Client: The target is a DUF1850 domain-containing protein from Halobacteriales: MTHVSPRIGTERADTGERIITQPVENGTAVALEYTHSVEKSRVYDGYTVRGEKLAMTRMEFESYGWGLPADANVTREDGHLVSHPEGSFAELSVSPGEIAGHRLHVGDRTYDLVERSNGTSVRIYVERESPLDSLP

The starting nanobody, numbered sequentially, is: QVQLQESGGGLVQPGGSLRLSCAASGSISSLDFLGWYRQAPGKQREPVAISLTQGFIGYAEPVKGRFTISRDNAQNKVYLQMNSLKPEDTAVYYCWLLRSGYADESWGQGTQVTVSS

Modelled complex:
């Protein structure tokens, strides 16, 4: 038996080429940050590592002039609308765009997905490092 | 990406009503963000109505009380009921979708709404 540590893997959807490998642990924050294409405002889509899945934690959305939410699961914090969706994903699928400027946050690290993807869609997932991957 | 197709636009007199529909090529869940935007000639595209979750609906001030966004997740459709239309509502109307877990935006091709006597 071997027990391996989890990591965030990111690969090109068309080729399977790995472009990011980042060790994590349960509870590590993972987020996608990008710019809304019309409003030119920040969107933050937050998750936490839970087992081999990414559990949703919060989504932040800048929206000026909108009324207060009727849903108890949506609040206003420092000029942002914040929702707390419930769900989890085995993987995220992102098509990075130059206007949106998609960035991936994994813990304290930030990755520019637009540059890393070379214009292709990517898959982002939690995986466990195998014993063979950890050999020198 | 999900493909979006709007329909229901057209020419209508002031005070009239139209119902826009937006059909999505994939499943729409209660976690997805949906909206309608519009672009009048010579202007930038602007938000009209946004649904962030099943419970939050926001309207731009000029349309509040006249327009109603709704969704039918079972049929993968989004609607915009437009009542008491004014000449200022003349624009191309676009359906917008932001899927939770994918961080991607999808836009429809647009449908023309013209309010004129």

Consultant: All the structures and binding effects here are computed predictions rather than measurements.

Client: What does I50V do? In the binder's CDR2, Ile50 rests against the target's Phe61 and Trp66.

Consultant: Predicted binding is about the same, so Ile50 stays. Valine keeps the target's Trp66 but no longer reaches Phe61, suggesting that this contact is dispensable.

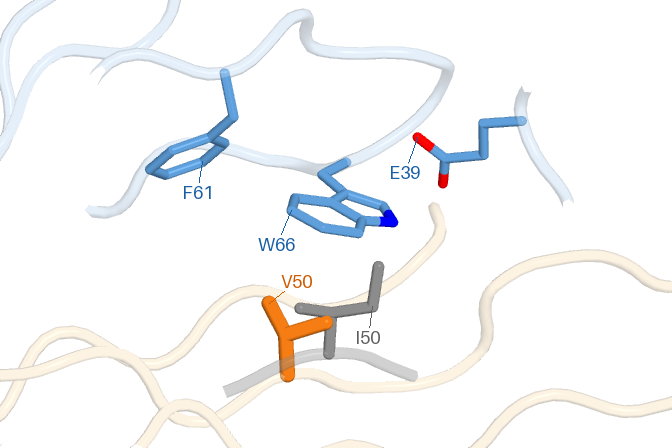
I50V, with the old side chain gray, the new one orange, and target residues Glu39, Phe61 and Trp66 blue. Each close-up shows one of several predicted models, with close polar atoms joined by dashes; the text goes by what most predictions agree on, which may be fewer bonds.

Client: And E105Y? Glu105, in CDR3, hydrogen-bonds to the side chain and backbone of the target's Ser37.

Consultant: Computed binding goes down. The model cannot place this design reliably, but a bulky ring probably cannot reproduce the carboxylate's hydrogen bonds.

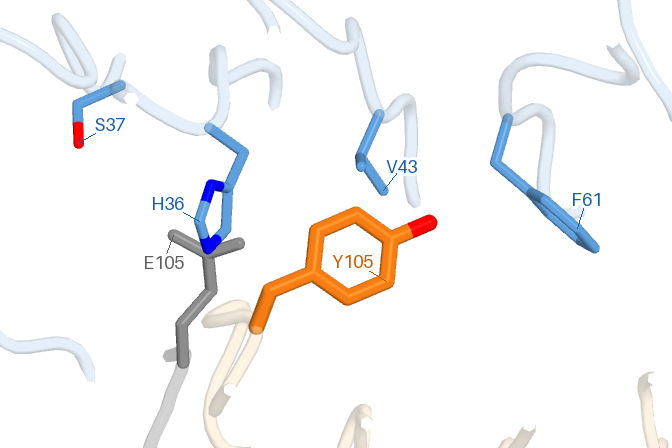
E105Y with target residues His36, Ser37, Val43 and Phe61.

Client: What about L98F? CDR3's Leu98 lies against the target's Tyr34 and Met59.

Consultant: This design is predicted to bind more weakly. Its contacts are uncertain; the hydrophobic patch that fits leucine may lack room for a rigid ring.

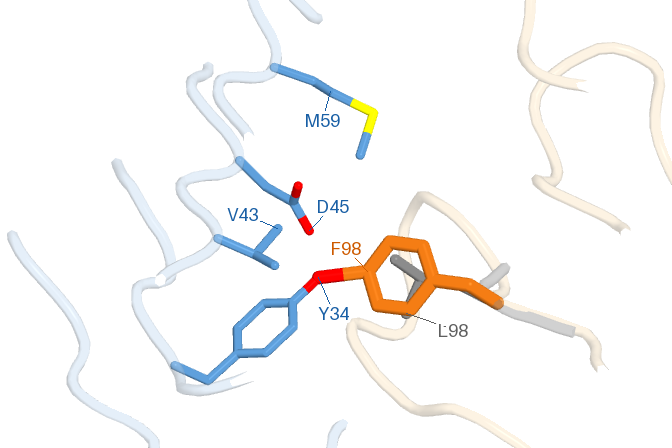
L98F with target residues Tyr34, Val43, Asp45 and Met59.

Client: How about F33V with S100A? CDR1's Phe33 contacts the target's Met59, while CDR3's Ser100 only grazes the target's Met56 and Phe89.

Consultant: Predicted binding is far stronger, and both edits carry forward. Val33 touches the target's Met59 and Phe61, and Ala100 settles against its Phe89. The binder's Leu31 and Tyr37 also reach target Gly87 and Trp66, respectively. Less bulk at 33 and less polarity at 100 may let hydrophobic surfaces fit closer, though neither edit can be credited alone.

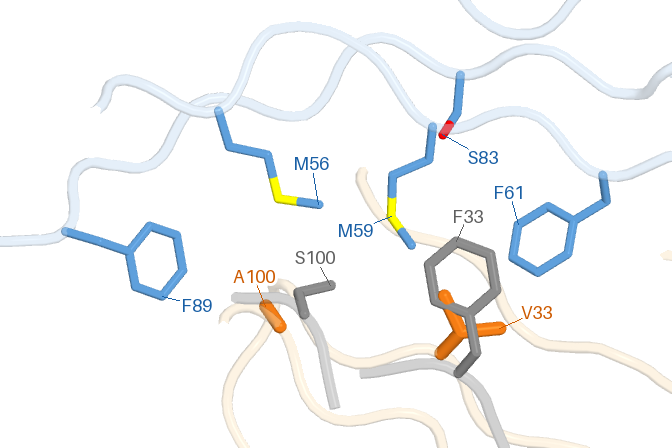
F33V and S100A with target residues Met56, Met59, Phe61 and Phe89.

Client: What happens with A103G? CDR3's Ala103 touches the target's Leu32 and Tyr34, and its backbone hydrogen-bonds to target His102.

Consultant: In the prediction, it comes out behind the best design so far. Glycine retains the hydrogen bond but loses the packing, so alanine's methyl group likely fills useful space.

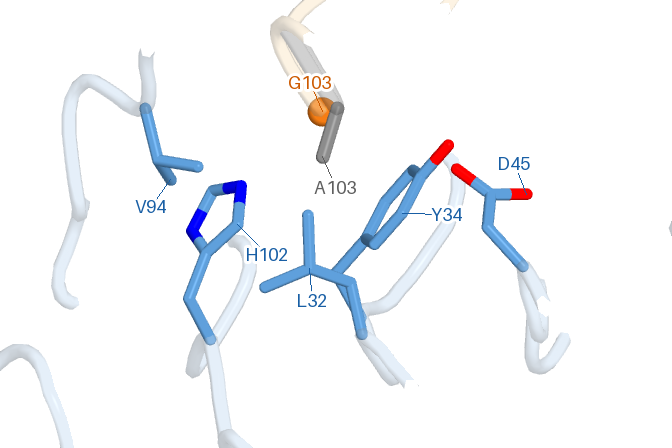
A103G with target residues Leu32, Tyr34 and His102.

Client: And A103F with D104Y? That replaces the same alanine and its neighbor Asp104, which just brushes the target's Ser95.

Consultant: Computed binding goes down sharply, and no dependable binding arrangement emerges. Phenylalanine may overfill alanine's niche, but the tyrosine could also be responsible.

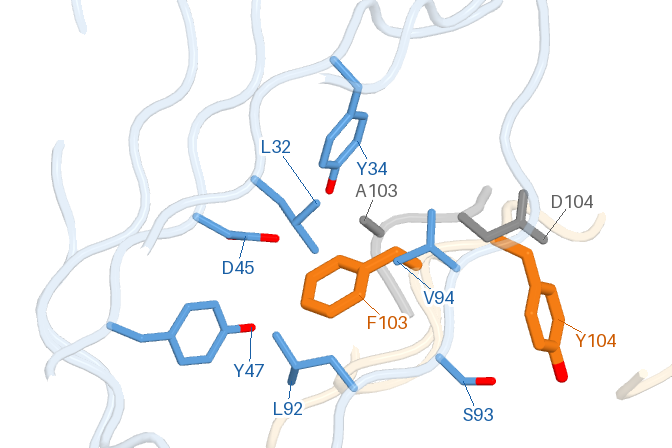
A103F and D104Y with target residues Leu32, Tyr34, Ser93 and Val94.

Client: How does F56V fare? CDR2's Phe56 leans on the target's Pro69, Val74 and Leu81.

Consultant: It is inferior by the score. Of those partners, valine keeps only Val74, and the binder's Ala100 loses target Phe89. Reduced hydrophobic contact may contribute.

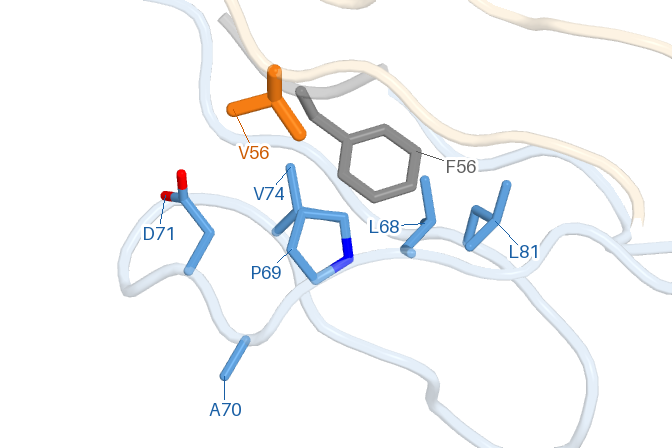
F56V with target residues Pro69, Val74 and Leu81.

Client: What about E105T? In the best design so far, Glu105 touches and hydrogen-bonds to the target's His36 and Ser37.

Consultant: Predicted binding is weaker. Threonine still touches target His36 but makes none of those bonds, probably because it is too short. The binder's Tyr37 also loses packing against target His36 and Val38.

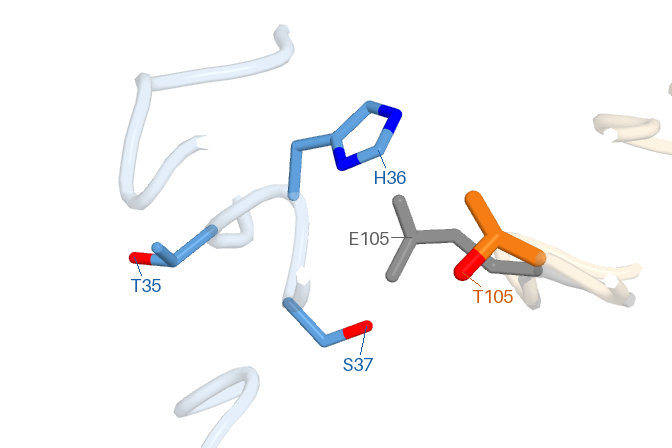
E105T with target residues Thr35, His36 and Ser37.

Client: And I50L with Q54L, in CDR2? Ile50 now contacts the target's Trp66, while Gln54 skims the target's Asn73, His84, Pro85 and Glu86.

Consultant: The pair comes out behind in the prediction. Leu50 adds target Phe61, and Leu54 remains peripheral. The binder's Tyr37 loses target Trp66, and its Glu105 loses the hydrogen bond to target His36. These losses may outweigh the added packing, but either edit could be the cause.

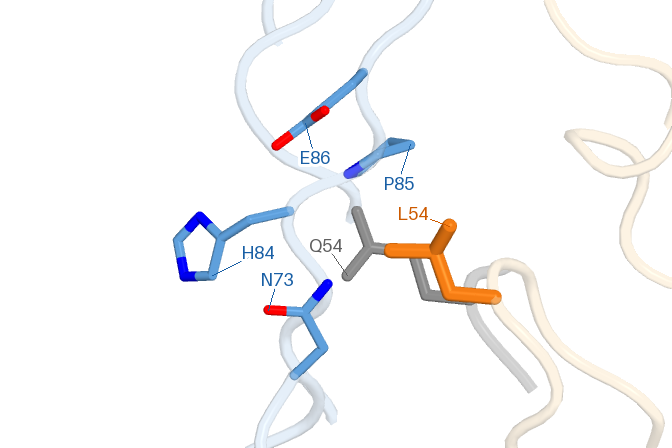
Q54L with target residues Asn73, His84, Pro85 and Glu86.

Client: What do G58I and G101D do together? CDR2's Gly58 hardly meets the target's Trp66. CDR3's Gly101 hydrogen-bonds through its backbone to the target's Tyr47 and Ser93.

Consultant: Computed binding goes down. Ile58 reaches the target's Trp66 and Leu81. Asp101 touches target Phe89 and keeps the Ser93 bond, while the Tyr47 bond passes to the binder's Ala100. The contacts don't readily explain the decline; a charge beside an aromatic ring is one possible cost.

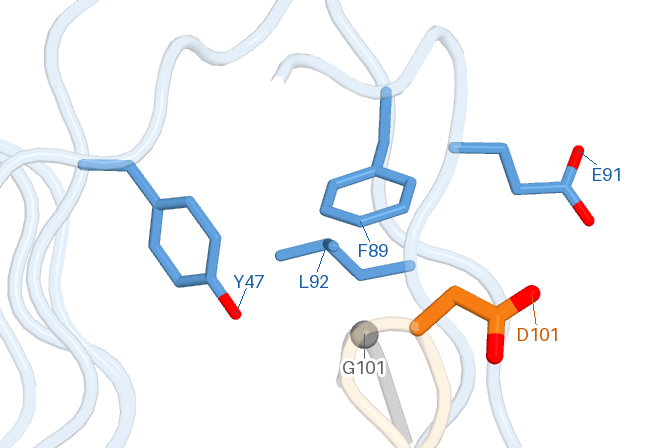
G101D with target residues Tyr47, Phe89, Glu91 and Leu92.

Client: How about F56L, replacing the ring that meets the target's Pro69, Val74 and Leu81?

Consultant: Predicted binding is essentially unchanged, and the edit is not kept. Like valine, leucine retains only target Val74, so these direct contacts don't explain why the two differ.

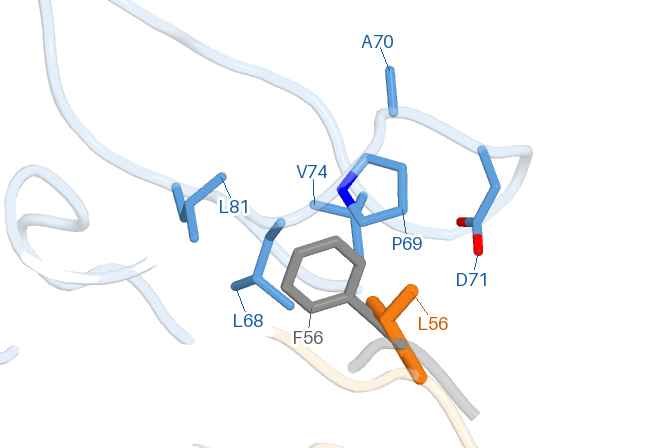
F56L with target residues Pro69, Val74 and Leu81.

Client: And F56P, replacing that same ring?

Consultant: It is predicted to bind more tightly and becomes the best design so far. Proline contacts the target's Pro69, Asp71 and Val74. The binder's Gln54 now lies against target Pro85 and Glu86, hydrogen-bonding to the latter's backbone. Proline's compact, constrained ring may hold CDR2 in a shape that suits these target loops.

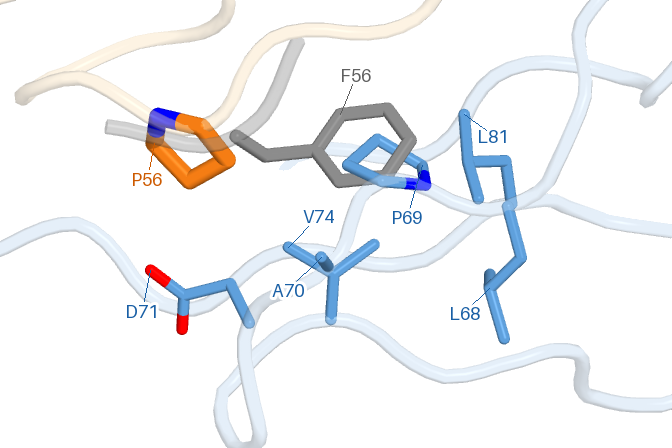
F56P with target residues Pro69, Asp71 and Val74.

Client: What does E105T do in this design? Glu105 still hydrogen-bonds to the target's His36 and Ser37.

Consultant: Again, predicted binding is weaker. Threonine merely touches target His36, and the binder's Tyr37 loses its hold on that histidine. This supports the idea that the site needs glutamate's reach and carboxylate.

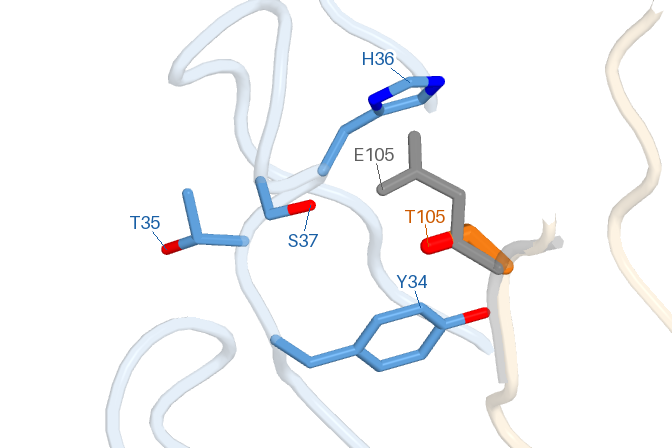
E105T with target residues Tyr34, Thr35, His36 and Ser37.

Client: What about L31S with G101I? CDR1's Leu31 sits against the target's Gly87 and Phe89, and Gly101 has its backbone bonds to target Tyr47 and Ser93.

Consultant: This design falls far behind in the prediction. Ser31 gives up leucine's contacts and only grazes target Met56. Ile101 keeps the Ser93 bond and meets target Phe89 and Leu92, while the binder's Ala100 loses Phe89. Lost hydrophobic packing at 31, strain from replacing glycine, or both could account for it.

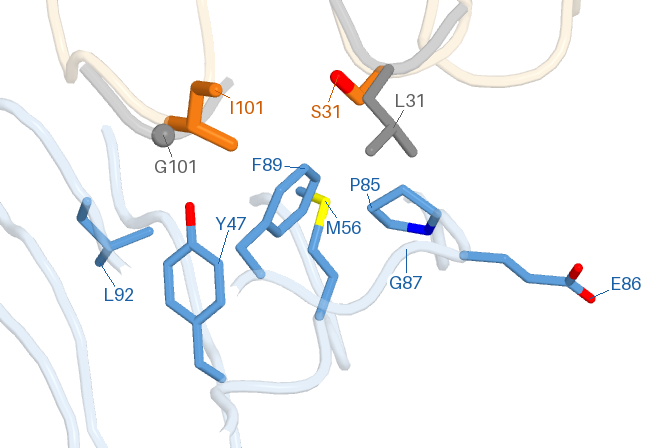
G101I and L31S with target residues Met56, Gly87, Phe89 and Leu92.

Client: And Y102S? CDR3's Tyr102 rests on the target's Ser93.

Consultant: Computed binding goes up, and the edit is kept. Serine only brushes the target's Ser93, Val94 and Ser95. Elsewhere, the binder's Tyr59 gains a backbone hydrogen bond with target Trp66, while its Glu105 loses the bond to target His36. The contacts offer no clear reason, though removing the ring may let the binder settle differently.

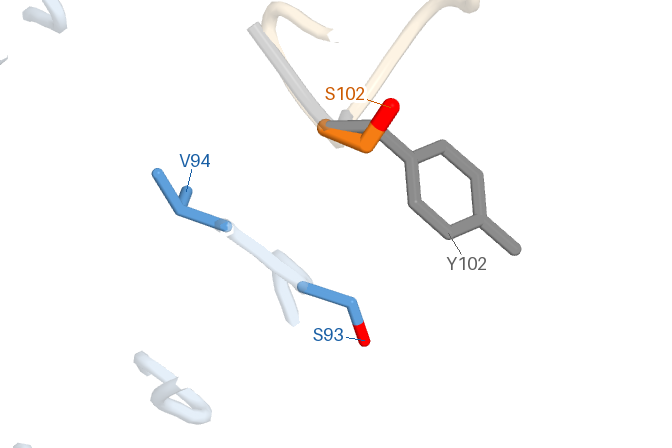
Y102S with target residues Ser93 and Val94.

Client: Which design is best overall?

Consultant: The one carrying F33V, F56P, S100A and Y102S: QVQLQESGGGLVQPGGSLRLSCAASGSISSLDVLGWYRQAPGKQREPVAISLTQGPIGYAEPVKGRFTISRDNAQNKVYLQMNSLKPEDTAVYYCWLLRAGSADESWGQGTQVTVSS

Its predicted binding is far stronger than the starting design's, with moderate confidence in the modelled interface.

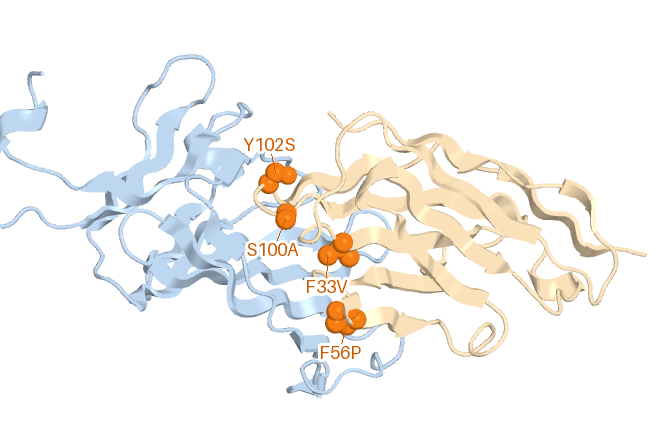
The whole final complex, with the target pale blue, the binder pale orange, and side chains that differ from the start as orange spheres.

Client: So what does this target want from a binder?

Consultant: The predictions favor aliphatic side chains on its hydrophobic strands: binder Val33 and Leu98 against target Met59 and Phe61, binder Ala103 against target Leu32 and Tyr34, and binder Leu31 and Ala100 against target Phe89. Around the target's His36 and Ser37, they favor hydrogen bonding from the binder's Glu105 and framework Tyr37 and Trp107. In the binder's loops, they prefer proline at 56 and serine over tyrosine at 102, accept isoleucine or valine at 50 beside target Trp66, and retain Gly101, bonded to the backbone of target Ser93.

They argue against tyrosine or threonine at binder position 105, phenylalanine at 98, glycine at 103 and valine at 56. Aromatic rings at 103 and 104, leucines at 50 and 54, serine at 31 and replacements for Gly58 or Gly101 also look unfavorable, though that evidence comes only from paired edits.